# Mutational analysis of a minibinder against a gamma-glutamylcyclotransferase

A site built largely from loops poses a mixed chemical problem: exposed backbone needs hydrogen-bond partners, aromatic rings need cover, and acidic side chains need countercharges or continued access to water. The site examined here, on the gamma-glutamylcyclotransferase of Paludibaculum, had all of these features. Every structure and outcome below was predicted computationally, and none was verified by experiment.

Target sequence: MATFETEFLFVYGTLMSGVDNQWSLRLWRACGQPSEAKVPGRLYTLGGYPGMKDPLDGEAAWVHGQLAQLPDSPALLADLDAYEGDEFVRLRRTATLRDGRIVPVQVYMYQPEVDENQRIWSGRFTFAQ

Starting design, a helical minibinder of 93 residues: MSEEERRERRRKVKKILEEMKRIKDAAEEAKAAGGEGNVDFDPVYFYKLVHKGRRLSEDPADREELKEIARAVLGIEDFLPQIKRELEKFAKE

The predicted pose of the binder on its target:
């Protein structure tokens, strides 16, 4: 039935808390308070939204974002998958919380090739301005 | 790029254009009815369609159509400032 017990979704872009986005609002109404976290990875700008890639072997690179504790709601995940689109795949990774705890997470990983000039070296995507 | 890969890209671009046209038509209909735009409009989703379409399109005619639809929707719907700026840049290319 539920192959997916209590789990976390790691978000680092348009789904983060405080973003003026109907899907962010829906996510956080279902999941409660965000926790700050980081996941090994490289972050790239795609213009109005970011995409995450795995780090290179041995690379100390982090993407910073938030953990959402997922409810038992297959419909929510299906809707989020559709929103993110087929250029992202939701995969399992490991996140580190501010207090040092390490938890398994799901994260949307961008699949198409990126230009290194698009790299966000801070690993944090900001919505400006 | 193989011939099959090129055909698949073209097919994806056509589907993106169809979806963008549906979004544009909904926006225009809402505006014609005296509204501000389509209450169900999703600006991030629309921008993702534009971004994907721009990345995949190779035919200049498809690119012009993407720009035309983006301009039309920009004239009706609200966007986050960063997304608006990116769409405006694309529409001027």
């Amino acid at each position: 039935m539920a192959t997916f017990e209590t789990e976390f979704l790691f978000v680092y872009g348009t789904l983060m808390s405080g973003v003026d986005n109907q899907w962010s609002l829906r996510l956080w109404r279902a999941c409660g308070q965000p926790s700050e976290a980081k996941v090994p990875g490289r972050l790239y700008t795609l213009g109005g939204y970011p995409g995450m890639k795995d780090p290179l072997d041995g690379e100390a690179a982090w993407v910073h974002g938030q953990l959402a504790q997922l409810p038992d709601s297959p419909a929510l995940l299906a809707d989020l998958d559709a929103y993110e689109g087929d250029e992202f795949v939701r995969l399992r990774r490991t996140a580190t919380l501010r207090d040092g705890r390490i938890v398994p997470v799901q994260v949307y990983m961008y699949q198409p090739e990126v230009d290194e000039n698009q790299r966000i070296w801070s690993g944090r995507f900001t919505f400006a301005q | 790029m193989s011939e099959e890969e090129r055909r698949e890209r073209r097919r994806k671009v056509k589907k993106i254009l169809e979806e963008m046209k549906r979004i544009k038509d909904a926006a225009e209909e809402a505006k014609a009815a005296g509204g501000e735009g389509n209450v169900d409009f999703d600006p991030v989703y629309f921008y993702k369609l534009v971004h994907k379409g721009r990345r995949l399109s190779e035919d200049p005619a498809d690119r012009e159509e993407l720009k035309e639809i983006a301009r039309a929707v920009l004239g009706i719907e609200d966007f986050l400032p960063q997304i608006k700026r990116e769409l405006e840049k694309f529409a001027k290319e």

Each mutant was made from the best design so far and compared with it. Mutations always refer to the binder.

## Q82F

The Q82F mutant scored far below the starting design. Binder Gln82, in helix 4, had hydrogen-bonded to the backbone of target Gly47 and Ala128, and with phenylalanine there the binder could not be placed reliably. The bulky ring cannot replace an amide's hydrogen bonds, which probably made it a poor partner for exposed backbone.

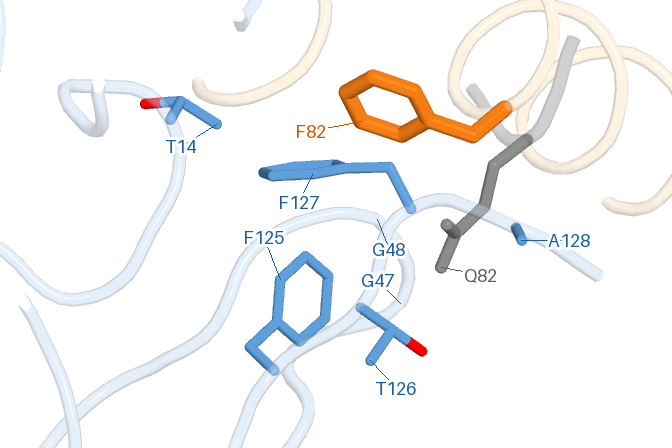
Q82F near target Gly47 and Ala128, with the old side chain in gray, the new one in orange and target residues in blue. Here and below, any dashes link polar atoms that lie close in one sampled model; only those that persist from model to model count as bonds in the text.

## V44I, K48R and Q82F

Combining V44I, K48R and Q82F also ranked far lower. In helix 2, binder Val44 had rested against target Thr14 and Tyr83, while binder Lys48 lay on target Tyr49 and paired with Glu84. The mutant gave no dependable binding geometry. Since Q82F alone had been so damaging, the result said little about the two conservative mutations.

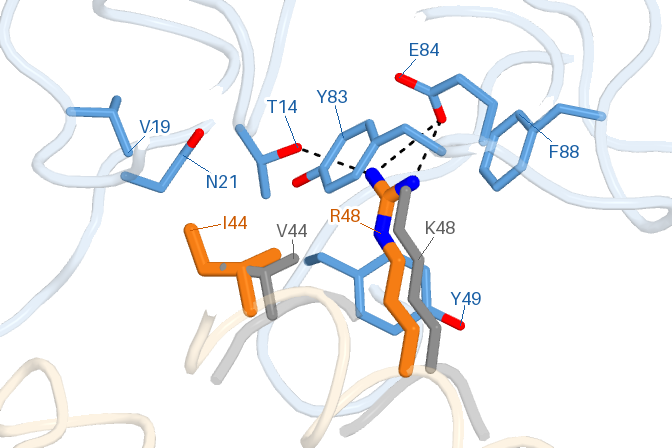
K48R and V44I with target Thr14, Tyr49, Tyr83 and Glu84.

## E28L

E28L left the ranking essentially unchanged and was not kept. Neither glutamate nor leucine at this helix 1 position made lasting contact with the target, so the lost charge presumably mattered little to the interface.

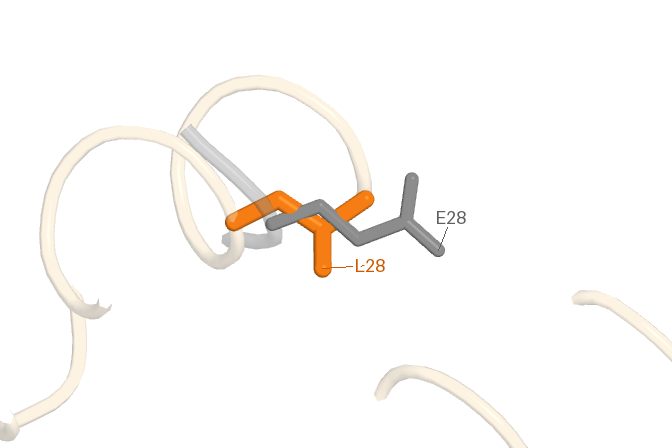
E28L on the binder, with no target residue close enough to draw.

## Y47F

Y47F was predicted to impair binding. In helix 2, the phenylalanine covered target Gly47, Gly48 and Tyr49 as the tyrosine had, but binder Gln82 lost its hydrogen bond to the target Gly47 backbone. Removing the hydroxyl may have disturbed the polar arrangement around this glycine loop.

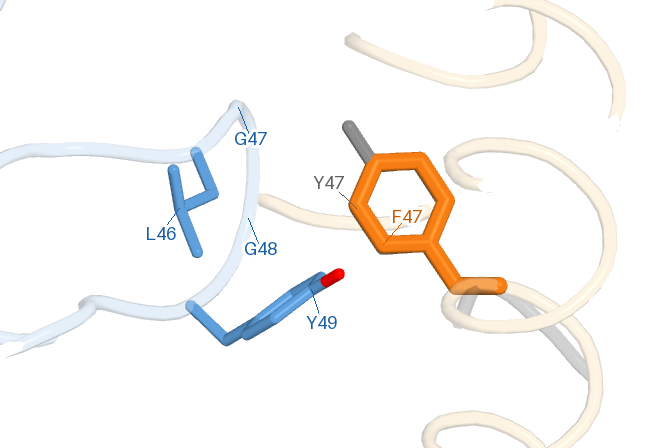
Y47F beside target Leu46, Gly47, Gly48 and Tyr49.

## D42E, Y47N and R55K

The D42E, Y47N and R55K mutant outperformed the starting design in silico by a wide margin and became the best design so far. Binder Asp42, in a loop, had hydrogen-bonded to target Trp23. The longer glutamate lay along target Asn21, Gln22 and Trp23 and bonded to the Gln22 backbone. Binder Asn47 exchanged ring packing for a hydrogen bond to the target Gly47 backbone. In helix 2, binder Lys55 kept the salt bridge to target Glu87, left Pro112 and hydrogen-bonded to Tyr49.

Elsewhere, binder Lys12 gained a salt bridge to target Asp86, and binder Tyr45 settled against target Trp23 and Tyr83. Binder Val44 lost contact with target Tyr83, as did binder His51 with target Leu46 and Tyr49. Longer reach at position 42 and less bulk at 47 may have reseated the binder, although this mutant isolated neither effect.

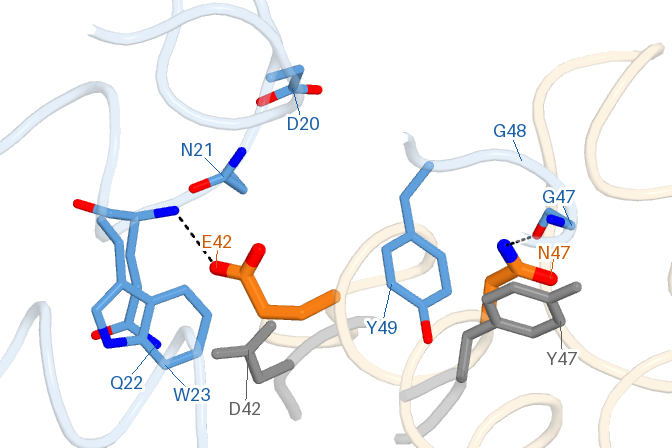
D42E and Y47N with target Asn21, Gln22, Trp23 and Gly47.

## K55M, P81R and Q82S

Together, K55M, P81R and Q82S ranked far below the new best design, and no reliable complex emerged. Methionine could not reproduce the polar bonds of binder Lys55 to target Tyr49 and Glu87. In helix 4, binder Pro81 had only grazed target Gln129, while serine at 82 may have been too short to reach the target Ala128 backbone. The individual costs could not be separated.

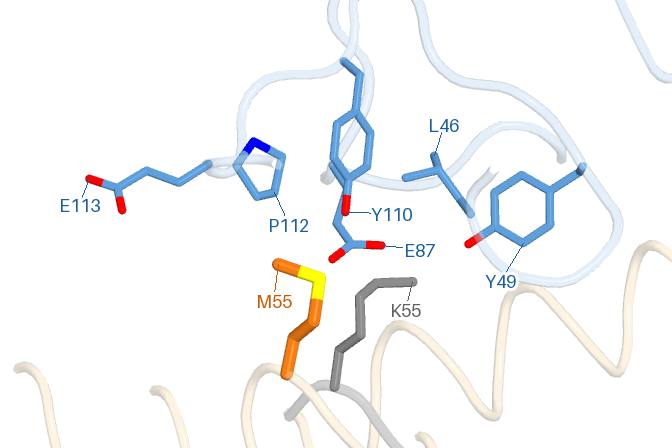
K55M with target Tyr49, Glu87 and Tyr110.

## E42D and K67R

E42D with K67R was predicted to destabilize the complex severely, leaving the binder's placement uncertain. Binder Lys67, in helix 3, had no regular partner on the target, whereas binder Glu42 had spanned target Asn21 to Trp23. Shortening that side chain was therefore the likelier cause, suggesting that negative charge alone was insufficient there.

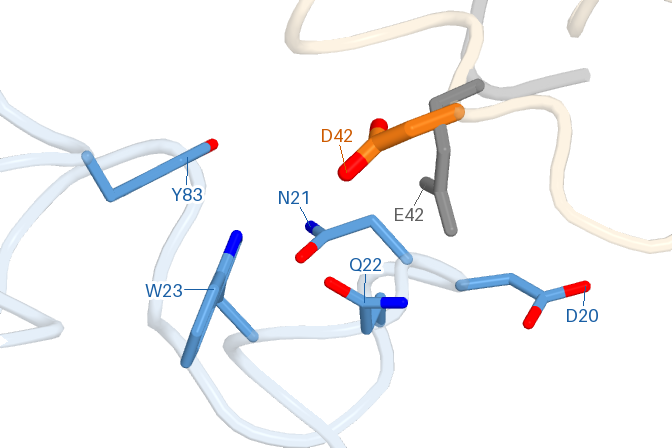
E42D near target Asn21, Gln22 and Trp23.

## V44I and L80V

The V44I and L80V mutant scored above the best design so far, and both mutations were carried forward. Binder Ile44 retained the contact with target Thr14 and also reached Phe127. In the binder loop at position 80, valine touched target Phe127 as leucine had. Enlarging one aliphatic side chain while trimming the other plausibly improved the fit around that ring, but neither was tested alone.

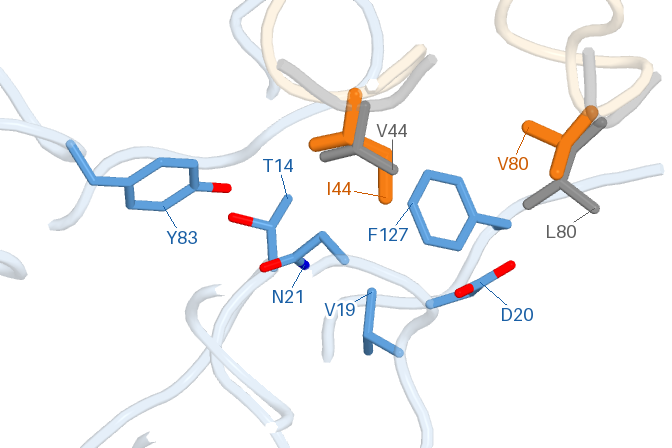
V44I and L80V with target Thr14 and Phe127.

## K55R

K55R, a return to the starting residue, was predicted to improve binding and was retained. Binder Lys55 had by now paired with target Glu87 and hydrogen-bonded to Tyr110. Arginine preserved these interactions and added hydrogen bonds to target Tyr49 and the Leu46 backbone. Its broad guanidinium group probably suited this cluster of acceptors, and the earlier triple mutant may have advanced despite R55K.

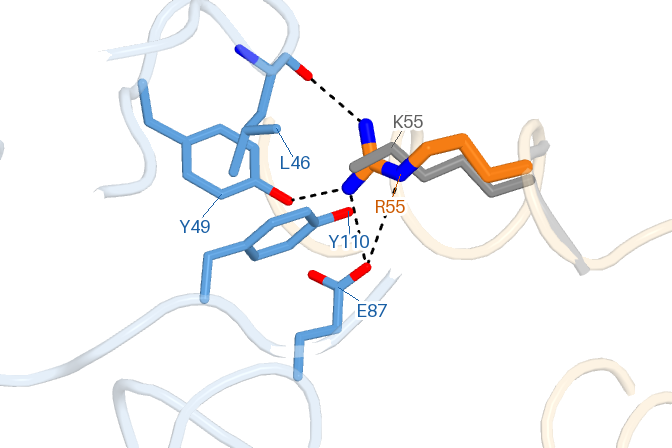
K55R among target Leu46, Tyr49, Glu87 and Tyr110.

## I44V, N47Y and K92A

With I44V, N47Y and K92A, the design ranked far lower. Binder Val44 no longer reached target Phe127. Binder Tyr47 covered target Gly47 to Tyr49 and bonded to the backbone of Leu46 instead of Gly47, while binder Arg55 lost its own bond to target Leu46. Binder Lys48 shifted its packing from target Tyr83 to Glu84. Position 92, in helix 4, stayed out of the interface, which pointed to the two reversions.

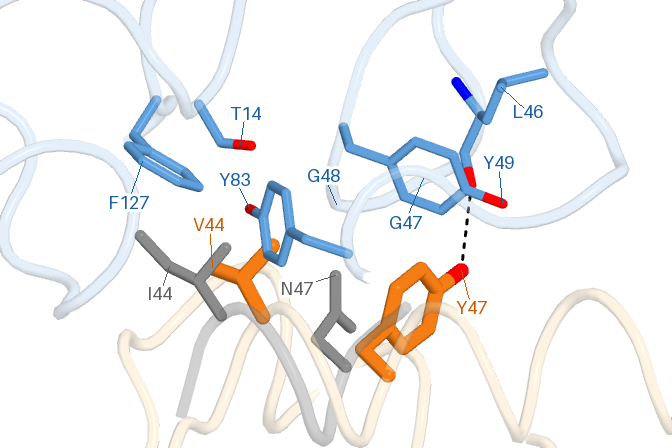
I44V and N47Y with target Thr14, Leu46, Gly47 and Phe127.

## R55V

R55V underperformed in silico. The short, nonpolar valine gave up the hydrogen bonds to target Leu46, Tyr49 and Tyr110 and the salt bridge to Glu87. Binder Lys52 formed a salt bridge with target Glu87 instead, but charge pairing apparently could not stand in for the whole arginine network.

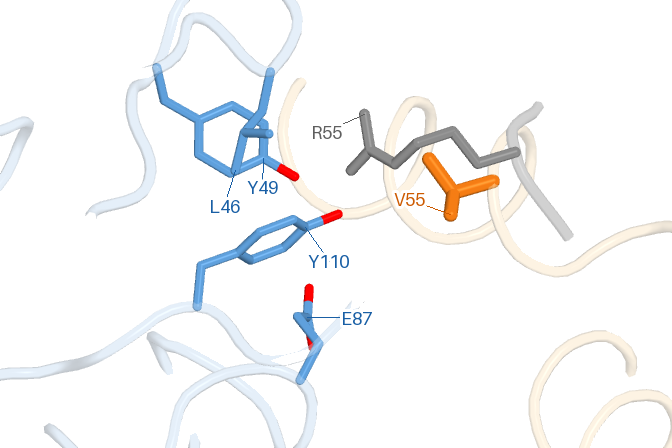
R55V with target Leu46, Tyr49, Glu87 and Tyr110.

## R85L

The R85L mutant scored about level with the best design so far and was not adopted. Binder Arg85, in helix 4, had hydrogen-bonded to the backbone of target Gln129, whereas leucine found no persistent partner. A bond to the target's last residue, which is likely mobile and solvated, may have been worth little.

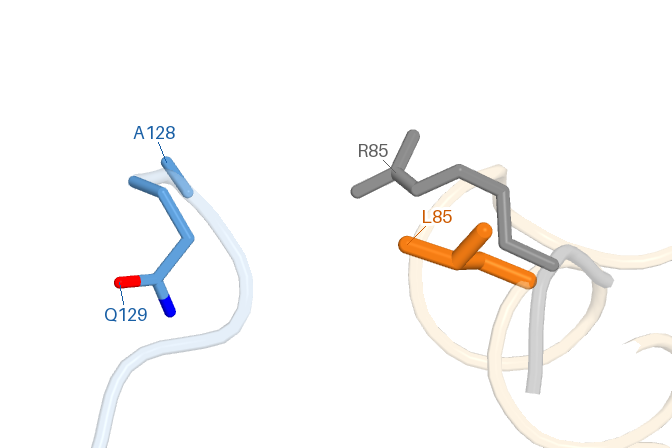
R85L beside target Ala128 and Gln129.

## K12E, N47F and Q82E

K12E, N47F and Q82E together were predicted to impair binding greatly, and the binder had no well-defined position. Glutamate at 12, in helix 1, reversed the charge that had paired with target Asp86. Neither phenylalanine at 47 nor a charged glutamate at 82 has a side-chain hydrogen-bond donor for the backbone of target Gly47 or Ala128. Any of these changes could have contributed.

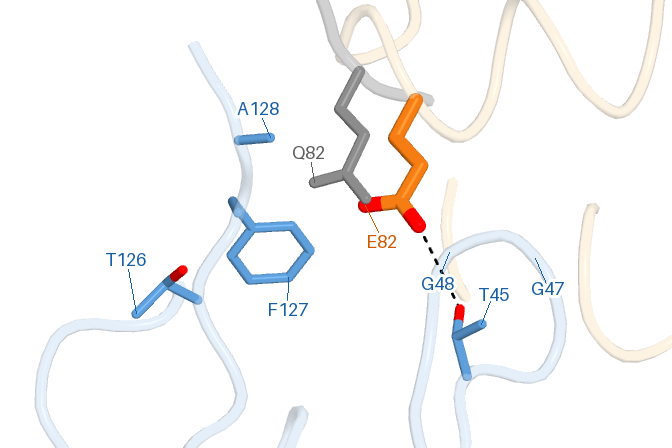
Q82E near target Gly47, Phe127 and Ala128.

## K12E, Q82P and E86F

The mutant carrying K12E, Q82P and E86F scored far below the best design so far. Binder Glu12 sat close to target Asp86, replacing a salt bridge with likely repulsion. Binder Pro82 lost the hydrogen bond to target Ala128 and only brushed the nearby loops. In helix 4, binder Phe86 touched target Gly47 as glutamate had. Binder Tyr45 and Lys48 also parted from target Tyr83, suggesting a disturbance beyond the mutated positions.

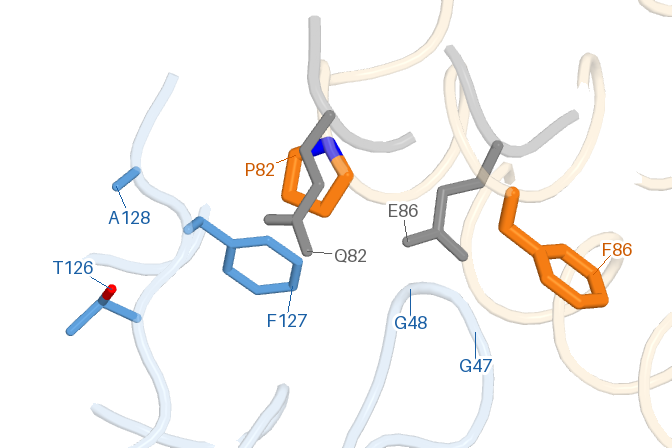
Q82P and E86F with target Gly47, Gly48, Phe127 and Ala128.

## Y45F, R55K and E86T

A large drop in rank followed Y45F, R55K and E86T. Binder Phe45, in helix 2, still lay against target Trp23 and Tyr83, and binder Thr86 still met target Gly47. Binder Lys55, however, made only glancing contact with target Leu46, Glu87 and Tyr110. That loss agreed with the earlier preference for arginine, though the other mutations may have added to it.

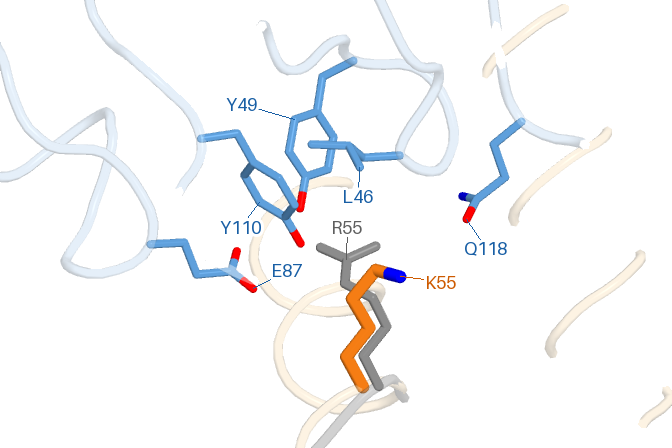
R55K near target Leu46, Tyr49, Glu87 and Tyr110.

## E18R, E42D and N47Y

E18R, E42D and N47Y were jointly predicted to destabilize the complex strongly. Binder position 18, in helix 1, engaged the target in neither form. Binder Asp42 lost the backbone bond to target Gln22 and merely skimmed that region, while binder Tyr47 again covered the target's glycine loop. Binder Ile44 separated from target Phe127, and binder Tyr45 from target Trp23, consistent with positions 42 and 47 influencing how helix 2 was seated.

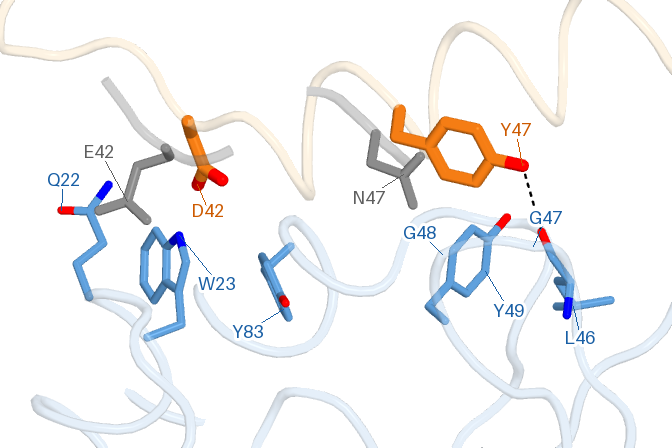
N47Y and E42D with target Gln22, Trp23, Gly47 and Tyr49.

## I44V, N47Y and K52R

The combination of I44V, N47Y and K52R ranked lower. Binder Val44 kept its contacts with target Thr14 and Phe127 this time, and binder Arg52, in helix 2, reproduced lysine's interactions with target Asp86 and Glu87. Binder Tyr47 again bonded to the target Leu46 backbone, while binder Arg55 lost its bonds to target Leu46 and Tyr49. The tyrosine may thus have competed with the arginine for this loop.

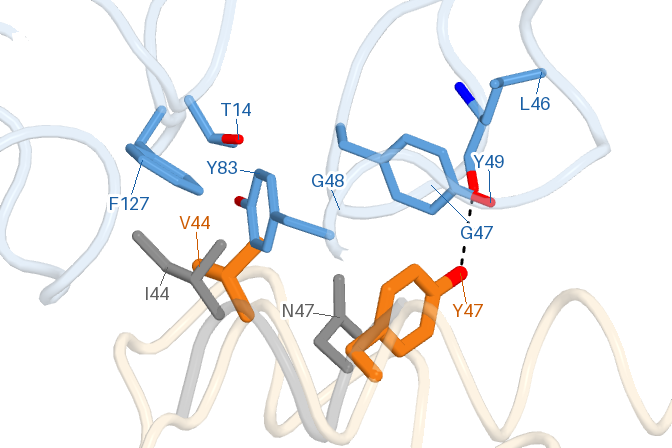
I44V and N47Y near target Thr14, Leu46, Tyr49 and Phe127.

## E42L and K48H

The E42L and K48H mutant underperformed the best design so far in silico. Binder Leu42 still touched target Gln22 and Trp23 but lacked the backbone hydrogen bond and the contact with target Asn21. Binder His48 stayed against target Tyr49 and Tyr83 without the salt bridge to Glu84. Packing alone seemed insufficient at one or both positions.

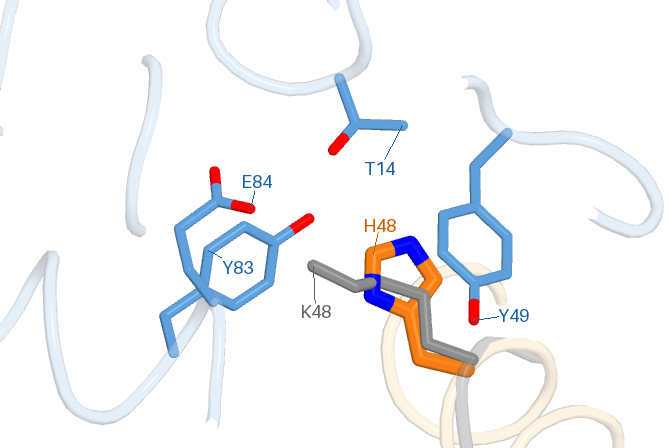
K48H with target Tyr49, Tyr83 and Glu84.

## E42Y

E42Y scored below the best design so far. Binder Tyr42 lay against target Gln22 and Trp23 and hydrogen-bonded to Gln22, but lost glutamate's bond to that residue's backbone and its contact with target Asn21. The rigid ring probably followed this segment less well than a flexible side chain did.

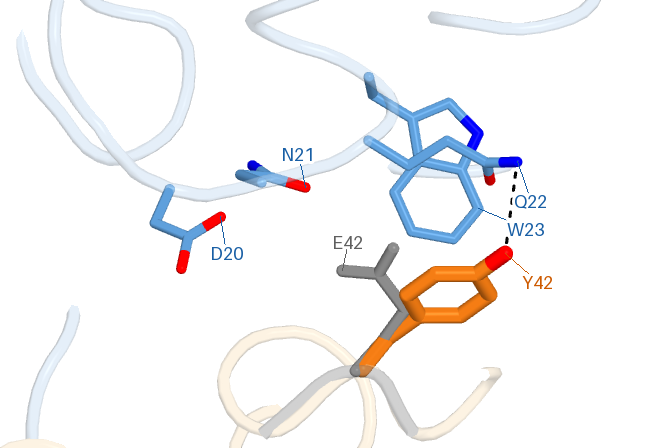
E42Y beside target Asn21, Gln22 and Trp23.

## The resulting design and the target's preferences

The best design overall was the one obtained with K55R, which ranked far higher than the start and had a confidently predicted interface. Because position 55 had returned to arginine, its net mutations were D42E, V44I, Y47N and L80V.

Final sequence: MSEEERRERRRKVKKILEEMKRIKDAAEEAKAAGGEGNVDFEPIYFNKLVHKGRRLSEDPADREELKEIARAVLGIEDFVPQIKRELEKFAKE

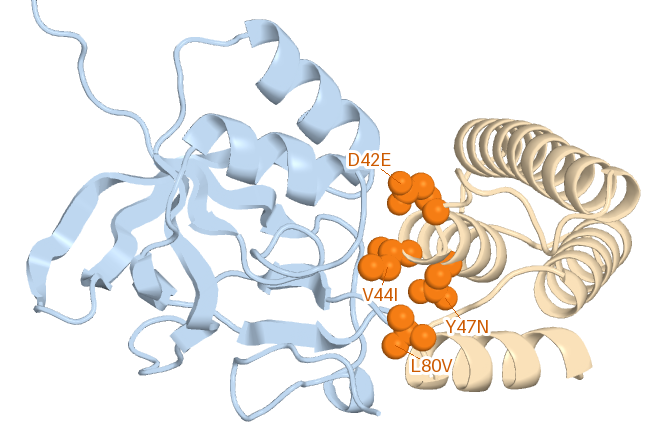
The whole final complex, with the target in pale blue, the binder in pale orange and side chains that differ from the start as orange spheres.

The predictions favored polar side chains of the right length to meet the target's backbone: binder Glu42 at target Gln22, binder Gln82 at target Ala128, and binder Arg55 at target Leu46, where it also engaged target Tyr49, Glu87 and Tyr110. Single mutations supported each of these choices. A compact asparagine at binder position 47, facing target Gly47, was also favored, though only on evidence from combined mutations.

Around these anchors, the preferred design placed aliphatic binder Ile44 and Val80 on target Phe127, and aromatic binder Tyr45 on target Trp23 and Tyr83. Binder Lys12, Lys48 and Lys52 supplied positive charge opposite target Glu84 and Asp86, while binder positions 28 and 85 tolerated leucine. The predictions disfavored phenylalanine at binder position 82, lysine or valine at 55, and tyrosine at 42. Less directly, they argued against aspartate or leucine at 42, an aromatic ring at 47, and removing or reversing the positive charges that face the target's acidic residues.